The target is a bacterial alanine racemase domain-containing protein.

Target sequence: MRRMSSTFLDSLDTPAPLVDLDRVERNLQRVATYAREHGLRWRPHTKTHKTAELGAMQVAAGASGVTVATLLEAEVMAAVSDDVLLAYPPVGARKLARLMALPSRVRLTVALDSLEVLEGLARAARDAGRTVGVLVEVDLGMRRVGLRSPDDAVALARSAASTSGVEFRGLTFYAGHIRVPQAELPGVMQAQSEAVATFVDALQSAGLPPEVISGGSTPTLWQSHAVKGLTEIRPGLNVLNDRNAAVIGACDWTECAYSVLATVVSTAVPGQVVIDAGAKALVKEEGLAPGYGVLLDRPEVVVKNLSEEHGLLDVSGTTWRPRIGERVRVVPNHVCVSVPQHPRLHVVRGDVSMATWEVAARGW

Starting binder: MSDKEGDKLLEKLEELYEKNGFMSGVAKEVFQIQMEIIKNSKNPEQMEKFLEKFFKIKRKFMDKHNKEQKKKKKK

Folding the sequences together gives this model.
């Protein structure tokens, strides 16, 4: 056993975020193959990783463009794609100015659900001498943003189609409330398909056929083809995956490419091991199973609680008895909130350092 | 990077697409060229100059590929 040999991982100060490049490459190939086989465009959300490198890898793997949630993501991802969807309603002069300052080569689309946002966007676009596409966002159960009435969606779409500076391109939705095991998906996806059809039918009847029908999520990814009429999917979390995705079978455990390297700092409390990755490295988010994460190589070991700088591992049901200084890798419940806690990602193949990537879109 | 070095990256990109076609197994090499432009440009103006050309080349070969696929479908 090589416990005393010096490797890159042994020399890395903890907590430190790791990205397994072999798993990333397999994850990219899997989604790109799926999208191609089902005739779907893939526009991955970059909020998961907020890095230029992963965005560029997603586009190189076959993505038609990228989805961003913040202006900083839009600014960073403009270097990796000339087709960008801002899946967030931009409000305020500074956000609109940042959006219009993106290079003119970028084909820009914005998701929104109100006339007020539409008119502000249109005015900014006219002043900048460009045309911005609009996806009308609809709510199919998430209860976050989006119009719930087909009549309201038609009215907003008609306004977008008749307003100088913008053009109506279609619909978008996010079914983030669907986080069920894969075996339960077929019935849920049928209901989604019917809900989408109601909005699409209303738009078609109004003479406003949507060119784009954009949806999808990592929990629903592998059944996206069951939503009739869907043209585009936006899952991006699947490039890294996390504990929540694995628990519901949206990925295999071996497809989790992101972990936080941590060091055992205390074993004094019986049945407990304490590591130096706390809430500030992992984020204290309740998941789809108890606890706040698991060990990558020992998924029976759960992070039962988190302080700011302490991770409390439950080892009471295990025979694992680590020494102080032992290194572990923690898979968080939710990768999208853990990544932006860190300024850089350490990219590895096995124990070999391949790169360090800046989390360039961290912040706003 | 110098403007001459940037021009060589774009020549390599064009050669990769001419030899192997669009949407072929050259995705990693194309990615590497894009990252060199992003990381090694002297300033934002140089970076945007070469990115604009990069995307223009990519669009040229994508359009050629799509025309070839359209002809295959008609057959």
């Amino acid at each position: 056993m090589r416990r005393m040999s010096s490797t890159f991982l042994d020399s890395l100060d903890t907590p430190a975020p790791l990205v397994d490049l072999d798993r990333v490459e397999r994850n990219l190939q899997r989604v790109a193959t799926y999208a191609r086989e089902h005739g779907l465009r893939w526009r991955p959300h970059t909020k998961t990783h907020k890095t230029a490198e992963l965005g560029a890898m997603q586009v190189a793997a076959g993505a038609s463009g990228v989805t961003v949630a913040t202006l900083l993501e839009a600014e960073v991802m403009a270097a990796v794609s000339d087709d960008v969807l801002l899946a967030y309603p931009p409000v305020g002069a500074r956000k609109l100015a940042r959006l219009m300052a993106l290079p003119s080569r970028v084909r820009l689309t914005v998701a929104l659900d109100s006339l007020e946002v539409l008119e502000g966007l249109a005015r900014a676009a006219r002043d900048a001498g460009r045309t911005v596409g609009v996806l009308v966002e609809v709510d199919l159960g998430m209860r976050r943003v989006g119009l719930r009435s087909p009549d309201d969606a038609v009215a907003l779409a008609r306004s977008a189609a008749s307003t100088s500076g913008v053009e109506f391109r279609g619909l978008t939705f996010y079914a983030g409330h669907i986080r069920v095991p894969q075996a339960e998906l077929p019935g849920v996806m049928q209901a989604q398909s019917e809900a989408v059809a109601t909005f699409v039918d209303a738009l078609q009847s109004a003479g406003l056929p949507p060119e784009v029908i954009s949806g999808g999520s990592t929990p629903t990814l592998w059944q996206s083809h069951a939503v009739k009429g869907l043209t585009e999917i936006r899952p991006g979390l699947n490039v890294l995956n996390d504990r929540n995705a694995a628990v519901i079978g949206a990925c295999d455990w071996t497809e989790c490419a992101y972990s936080v390297l941590a060091t055992v700092v205390s074993t004094a409390v019986p049945g407990q091991v304490v590591i130096d990755a706390g809430a500030k490295a992992l984020v204290k988010e309740e998941g789809l199973a108890p606890g706040y994460g698991v060990l990558l190589d020992r998924p029976e070991v759960v992070v039962k609680n988190l302080s700011e700088e302490h991770g409390l591992l439950d080892v009471s049901g295990t025979t694992w008895r680590p020494r102080i200084g032992e290194r572990v890798r923690v898979v968080p419940n939710h990768v999208c909130v853990s990544v932006p806690q860190h300024p850089r990602l350490h990219v590895v193949r096995g124990d070999v350092s391949m790169a360090t990537w800046e989390v360039a879109a961290r912040g706003w | 990077m110098s403007d001459k070095e940037g021009d060589k990256l774009l020549e390599k990109l064009e050669e990769l697409y001419e030899k192997n076609g669009f949407m072929s197994g050259v995705a990693k090499e194309v990615f590497q060229i894009q990252m060199e432009i992003i990381k090694n440009s002297k300033n934002p103006e140089q970076m945007e100059k070469f990115l604009e050309k990069f995307f223009k080349i990519k669009r040229k070969f994508m359009d050629k590929h799509n025309k070839e696929q359209k002809k295959k479908k008609k057959k």

All structures and binding effects here come from computation rather than experiment.

## Variant 1

In the starting binder, our initial template, M35 touches target E53, E48 meets target P103 and R105, F55 covers target V80, S81, D82 and R105, and K58 grazes target V59. What does M35L+E48D+F55V+K58R do?

Prediction: It is expected to reduce affinity greatly. R58 pairs with target D82 and D48 still pairs with target R105, but L35 loses contact and V55 reaches only target D82. Shorter side chains probably sacrifice too much packing.

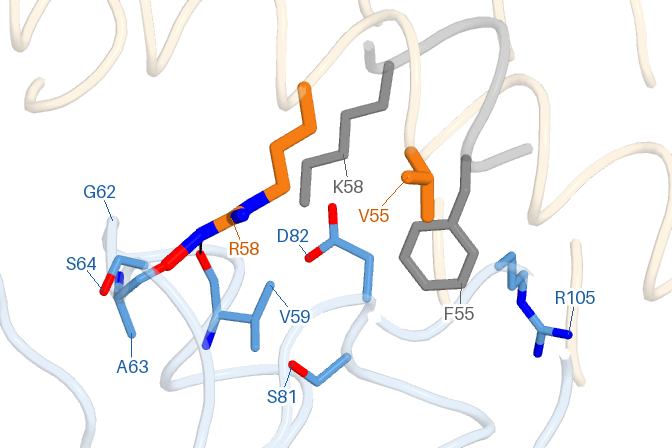
F55V+K58R near target V59, A63 and D82, with old side chains gray, new ones orange and target residues blue. The close-ups each come from a single predicted structure, whose polar contacts are dashed; some don't hold up in repeat predictions, and the text doesn't count them.

## Variant 2

Binder F31 rests against target E53, A56 and M57, K58 grazes target V59, and M62 has no steady partner. How does F31Y+K58Y+M62R fare?

Prediction: Reduced affinity is expected, so the template stays. Y31 keeps the same partners, Y58 hydrogen-bonds to the target's A63 backbone, and R62 brushes target S64 and D82. These contacts do not explain the decline.

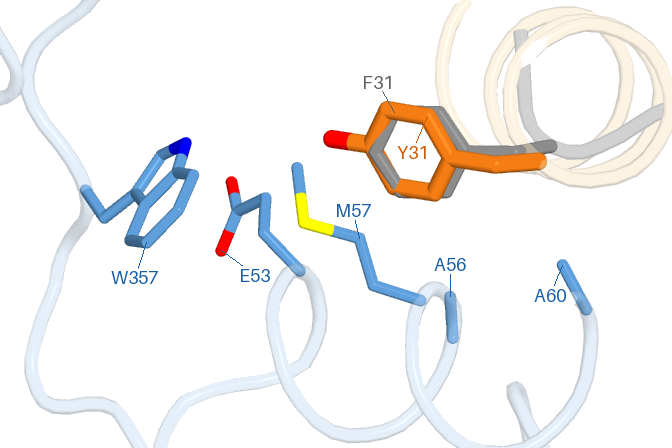
F31Y beside target E53, A56 and M57.

## Variant 3

Binder R59 forms a salt bridge with target D82. What follows from R59W?

Prediction: This mutation is expected to reduce affinity. W59 finds no lasting contact, and its neutral ring presumably cannot replace the attraction between opposite charges.

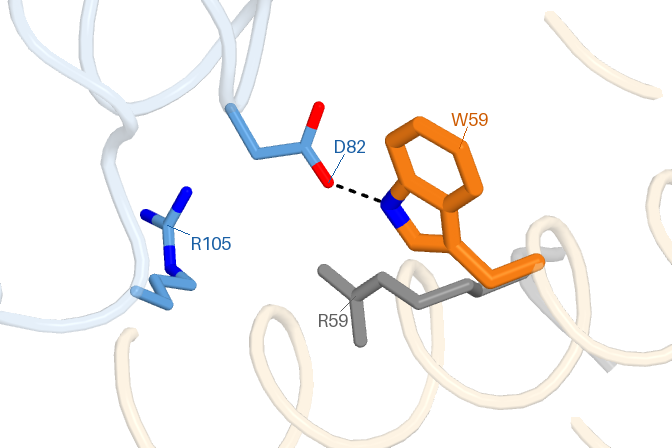
R59W near target D82 and R105.

## Variant 4

Binder E48 lies against target P103 and forms a salt bridge with target R105. What about E48W?

Prediction: A large reduction in affinity is expected, and the binder cannot be placed reliably. Lost charge, added bulk or both may be responsible.

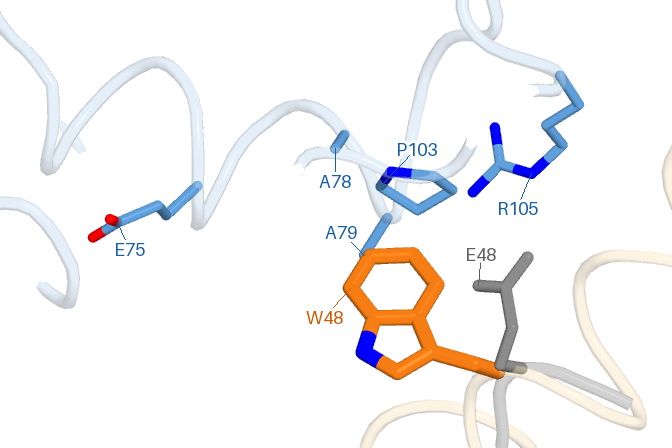
E48W near target P103 and R105.

## Variant 5

Binder K28 pairs with target E25, Q34 hydrogen-bonds to the target backbone at A79 and V80, and I38 and L51 touch target A79. How does K28Q+Q34K+I38V+L51V compare?

Prediction: Together they are expected to reduce affinity sharply. No dependable binding arrangement emerges, perhaps because polar contacts and hydrophobic packing are disturbed at once.

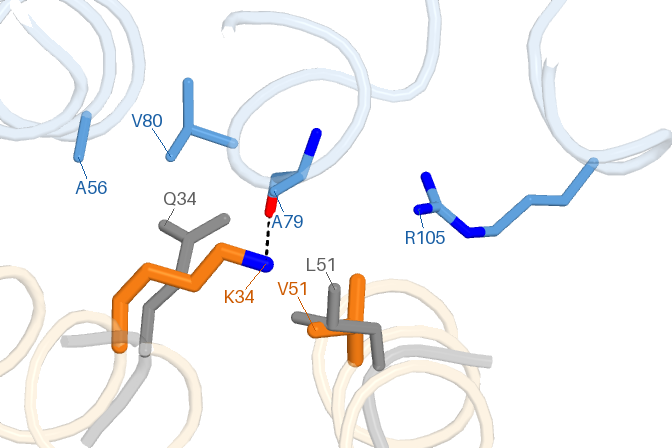
Q34K+L51V around target A79, V80 and R105.

## Variant 6

Binder F31 sits on target E53, A56 and M57, while binder H65 and N66 lack steady contacts. What does F31Y+H65G+N66E bring?

Prediction: This set is expected to enhance affinity and becomes the template. Y31 keeps the ring's partners, G65 stays unengaged, and E66 forms a salt bridge with target R41, although binder K39 loses its bridge to target E53. The new charge pair may help, but no mutation is tested alone.

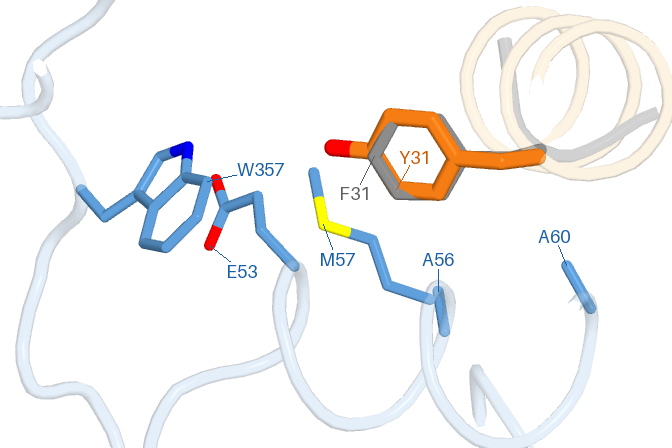
F31Y alongside target E53, A56 and M57.

## Variant 7

Binder R59 pairs with target D82, hydrogen-bonds to the target's S64 backbone and lies near the like-charged target R41. What happens with R59P?

Prediction: Greatly reduced affinity is expected, with the binder's position uncertain. Proline removes the charge and, lacking a backbone amide hydrogen, probably disrupts the binder's third helix.

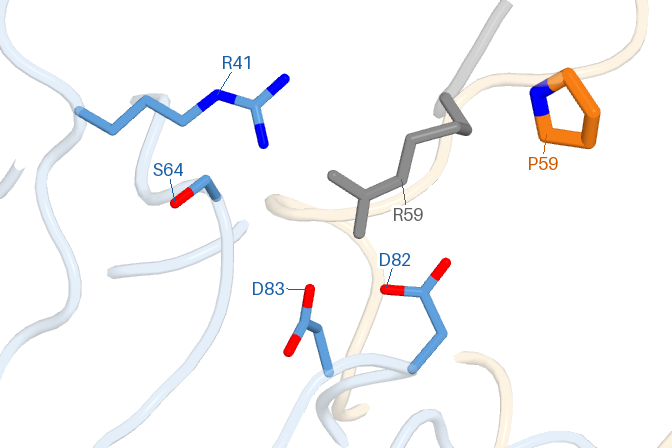
R59P, laid onto the template's pose, near target R41, S64 and D82.

## Variant 8

Binder Y31 contacts target E53, A56 and M57, Q34 bonds to the target's A79 and V80 backbone, and E66 pairs with target R41. What is the effect of Y31D+Q34R+E66R?

Prediction: The combination is expected to reduce affinity severely and yields no reliable complex. Repulsion is plausible, since D31 would lie near target E53, and R66 near target R41.

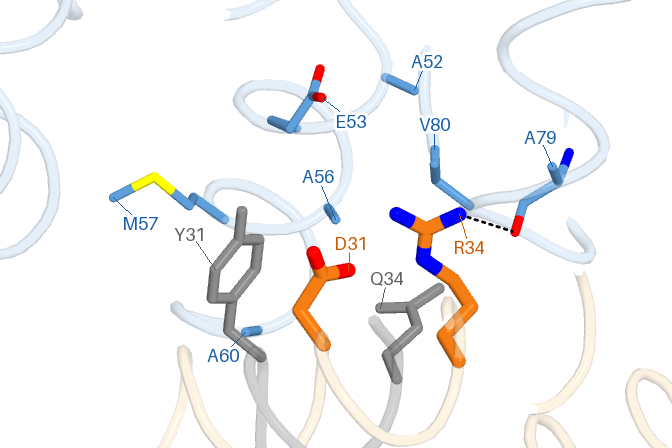
Y31D+Q34R near target E53, M57 and V80.

## Variant 9

Binder S24 has no steady partner, K58 bonds to the target backbone at V59 and A63, M62 touches target S64, and K73 bonds to the target's H38 backbone. How does S24V+K58Y+M62R+K73L fare?

Prediction: Enhanced affinity is expected, making this the template. V24 nestles against target Q29, A32 and A61, Y58 retains the backbone bonds, R62 bonds to the target's S64 backbone, and L73 makes only glancing contact. Valine's added packing may contribute, since K58Y+M62R also appeared in the unfavorable variant 2, though on another template.

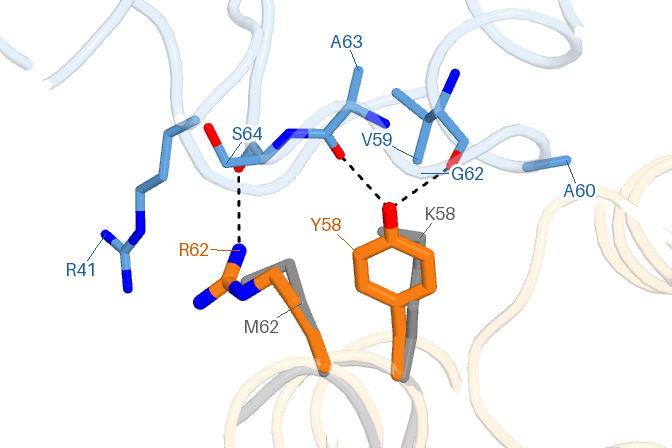
K58Y+M62R beside target V59, A63 and S64.

## Variant 10

Binder E48 still touches target P103 and pairs with target R105. What does E48L do?

Prediction: It is expected to reduce affinity greatly. L48 leans on target R105 but cannot form a salt bridge. Together with E48W, this suggests that the negative charge matters more than packing here.

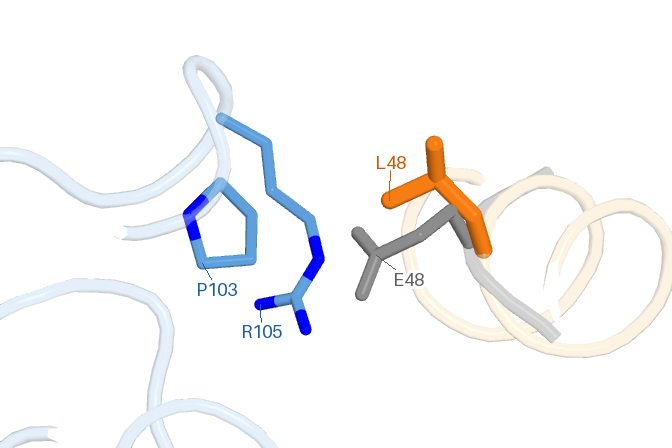
E48L beside target P103 and R105.

## Variant 11

Binder Q34 now hydrogen-bonds only to the target's V80 backbone. What comes of Q34H?

Prediction: Histidine is expected to enhance affinity and joins the template. H34 fits against target A56 and V80 and bonds to the target's A79 backbone, while binder M35 and K39 regain contact with target E53. The compact ring probably suits this spot by combining packing with hydrogen bonding.

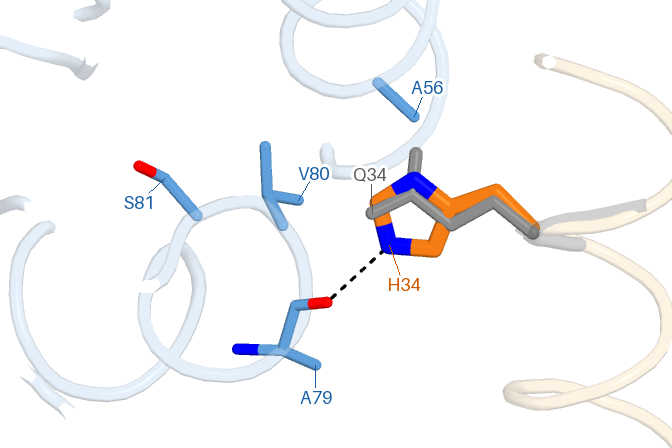
Q34H among target A56, A79 and V80.

## Variant 12

Binder K28 pairs with target E25, Y31 covers target E53, A56 and M57, and E48 pairs with target R105. How does K28T+Y31F+E48L compare?

Prediction: A steep reduction in affinity is expected. F31 keeps the ring's contacts, but T28 only skims target E25, and L48 touches only target P103. The lost salt bridges are the likely cause, consistent with E48L alone.

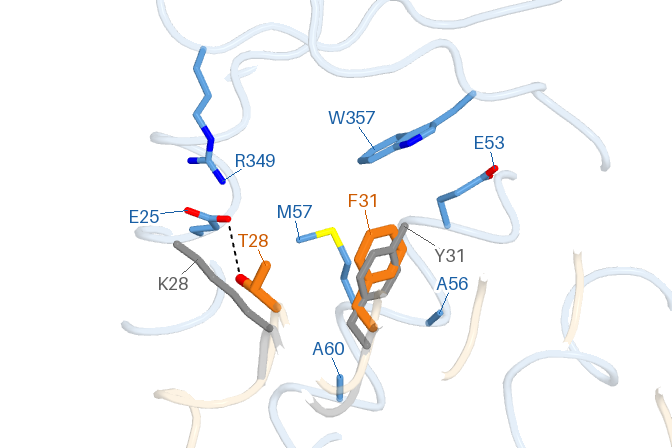
K28T+Y31F near target E25, E53 and M57.

## Variant 13

Binder V24 touches target Q29, A32 and A61, and F55 covers target V80, S81 and D82. Binder K28 and E66 pair with target E25 and R41, respectively. What about V24N+K28Y+F55Y+E66Y?

Prediction: These mutations are expected to reduce affinity greatly. The binder shifts, with Y28 on target M57 and Y55 bonding to the target's V80 and S81 backbone. N24 loses contact and Y66 scarcely reaches target R41. The new contacts apparently cannot offset the losses.

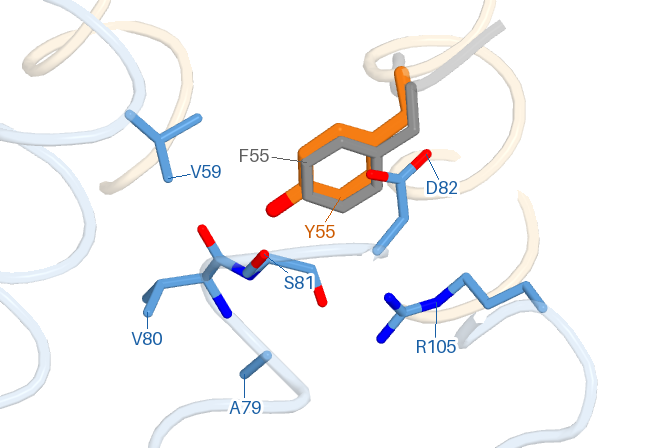
F55Y beside target V80, S81 and D82.

## Variant 14

Binder F55 covers target V80, S81 and D82. Binder R62 and Q69 bond to the target backbone at S64 and R36, respectively, and L73 brushes target E37, H38 and G39. What does F55N+R62N+Q69Y+L73K bring?

Prediction: Sharply reduced affinity is expected, with no trustworthy placement. Losing the F55 ring may matter, although the other mutations could share the blame.

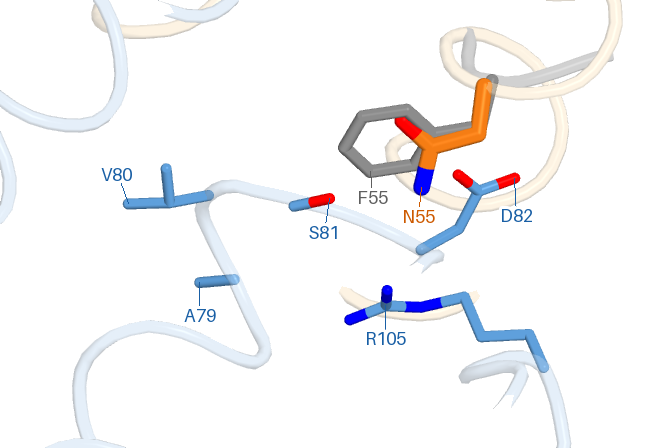
F55N, laid onto the template's pose, near target V80, S81 and D82.

## Variant 15

Binder K28 pairs with target E25, V30 touches target A60, Y58 bonds to target V59 and A63, and R62 bonds to target S64. How does K28M+V30I+Y58L+R62H fare?

Prediction: The set is expected to reduce affinity. M28 touches target E25 and M57, while binder I30, L58 and H62 rest on target A60, V59 and G62, respectively. Packing alone seems a poor substitute for the salt bridge and backbone hydrogen bonds.

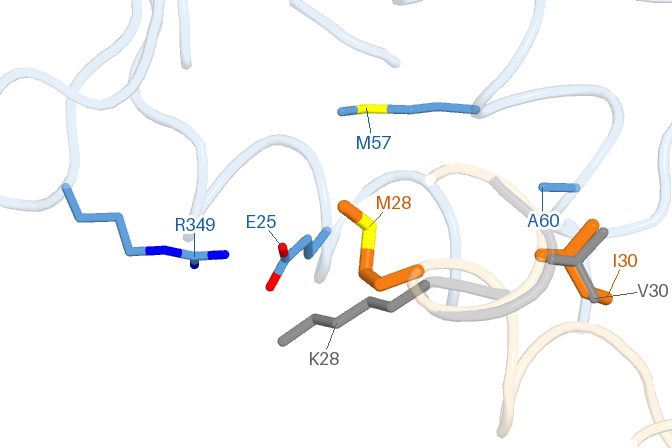
K28M+V30I near target E25, M57 and A60.

## Variant 16

Binder G6 lacks a partner, F22 touches target G62, K39 pairs with target E53, and Y58 bonds to target V59 and A63. What follows from G6L+F22N+K39R+Y58R?

Prediction: A reduction in affinity is expected. L6 stays unengaged and R39 keeps the salt bridge, but N22 only grazes target R36, and R58 loses the bond to target A63. Thinner packing by binder residues 22 and 24 may also contribute.

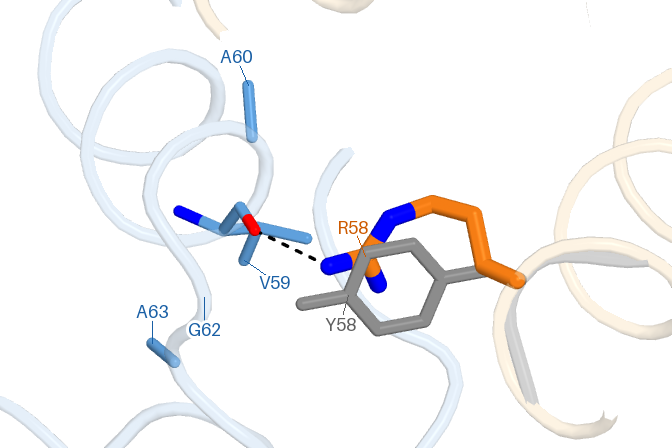
Y58R beside target V59 and A63.

## Variant 17

Binder E66 forms a salt bridge with target R41. What does E66W do?

Prediction: Affinity is expected to stay about the same, and the template is kept. W66 lies against target R41, so ring packing may replace the charge pair, or this position may contribute little.

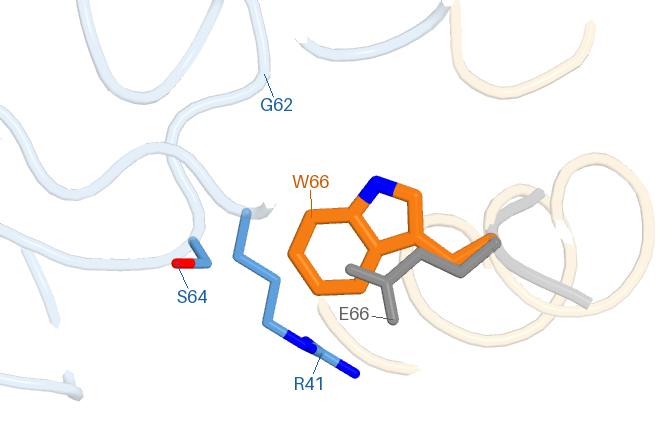
E66W near target R41, G62 and S64.

## What the predictions favor

The best design is variant 11, carrying S24V+F31Y+Q34H+K58Y+M62R+H65G+N66E+K73L. These mutations are expected to enhance affinity greatly over the start, and the interface is modelled with confidence.

Final binder: MSDKEGDKLLEKLEELYEKNGFMVGVAKEVYQIHMEIIKNSKNPEQMEKFLEKFFKIYRKFRDKGEKEQKKKLKK

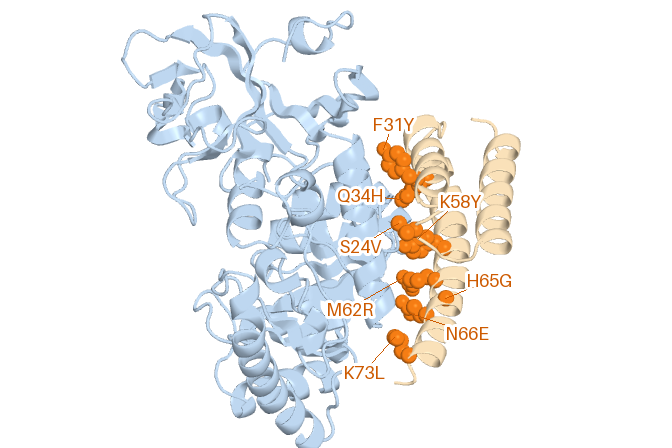
The final complex, with the target pale blue, the binder pale orange and side chains changed from the start as orange spheres.

Single mutations give the clearest guidance. The predictions favor an acidic binder residue at 48 facing target R105, a basic one at 59 facing target D82, and histidine at 34 against target A56, A79 and V80. Binder position 66 accepts glutamate or tryptophan.

Grouped mutations suggest, less firmly, that the binder benefits from hydrophobic F22 and V24, positive K28 near target E25, an aromatic ring at 31, phenylalanine at 55, and side chains at 58 and 62 that hydrogen-bond to the target backbone.

The predictions disfavor removing the charge at binder position 48 or 59, putting proline into the helix at 59, and, more tentatively, trading interface rings for small side chains.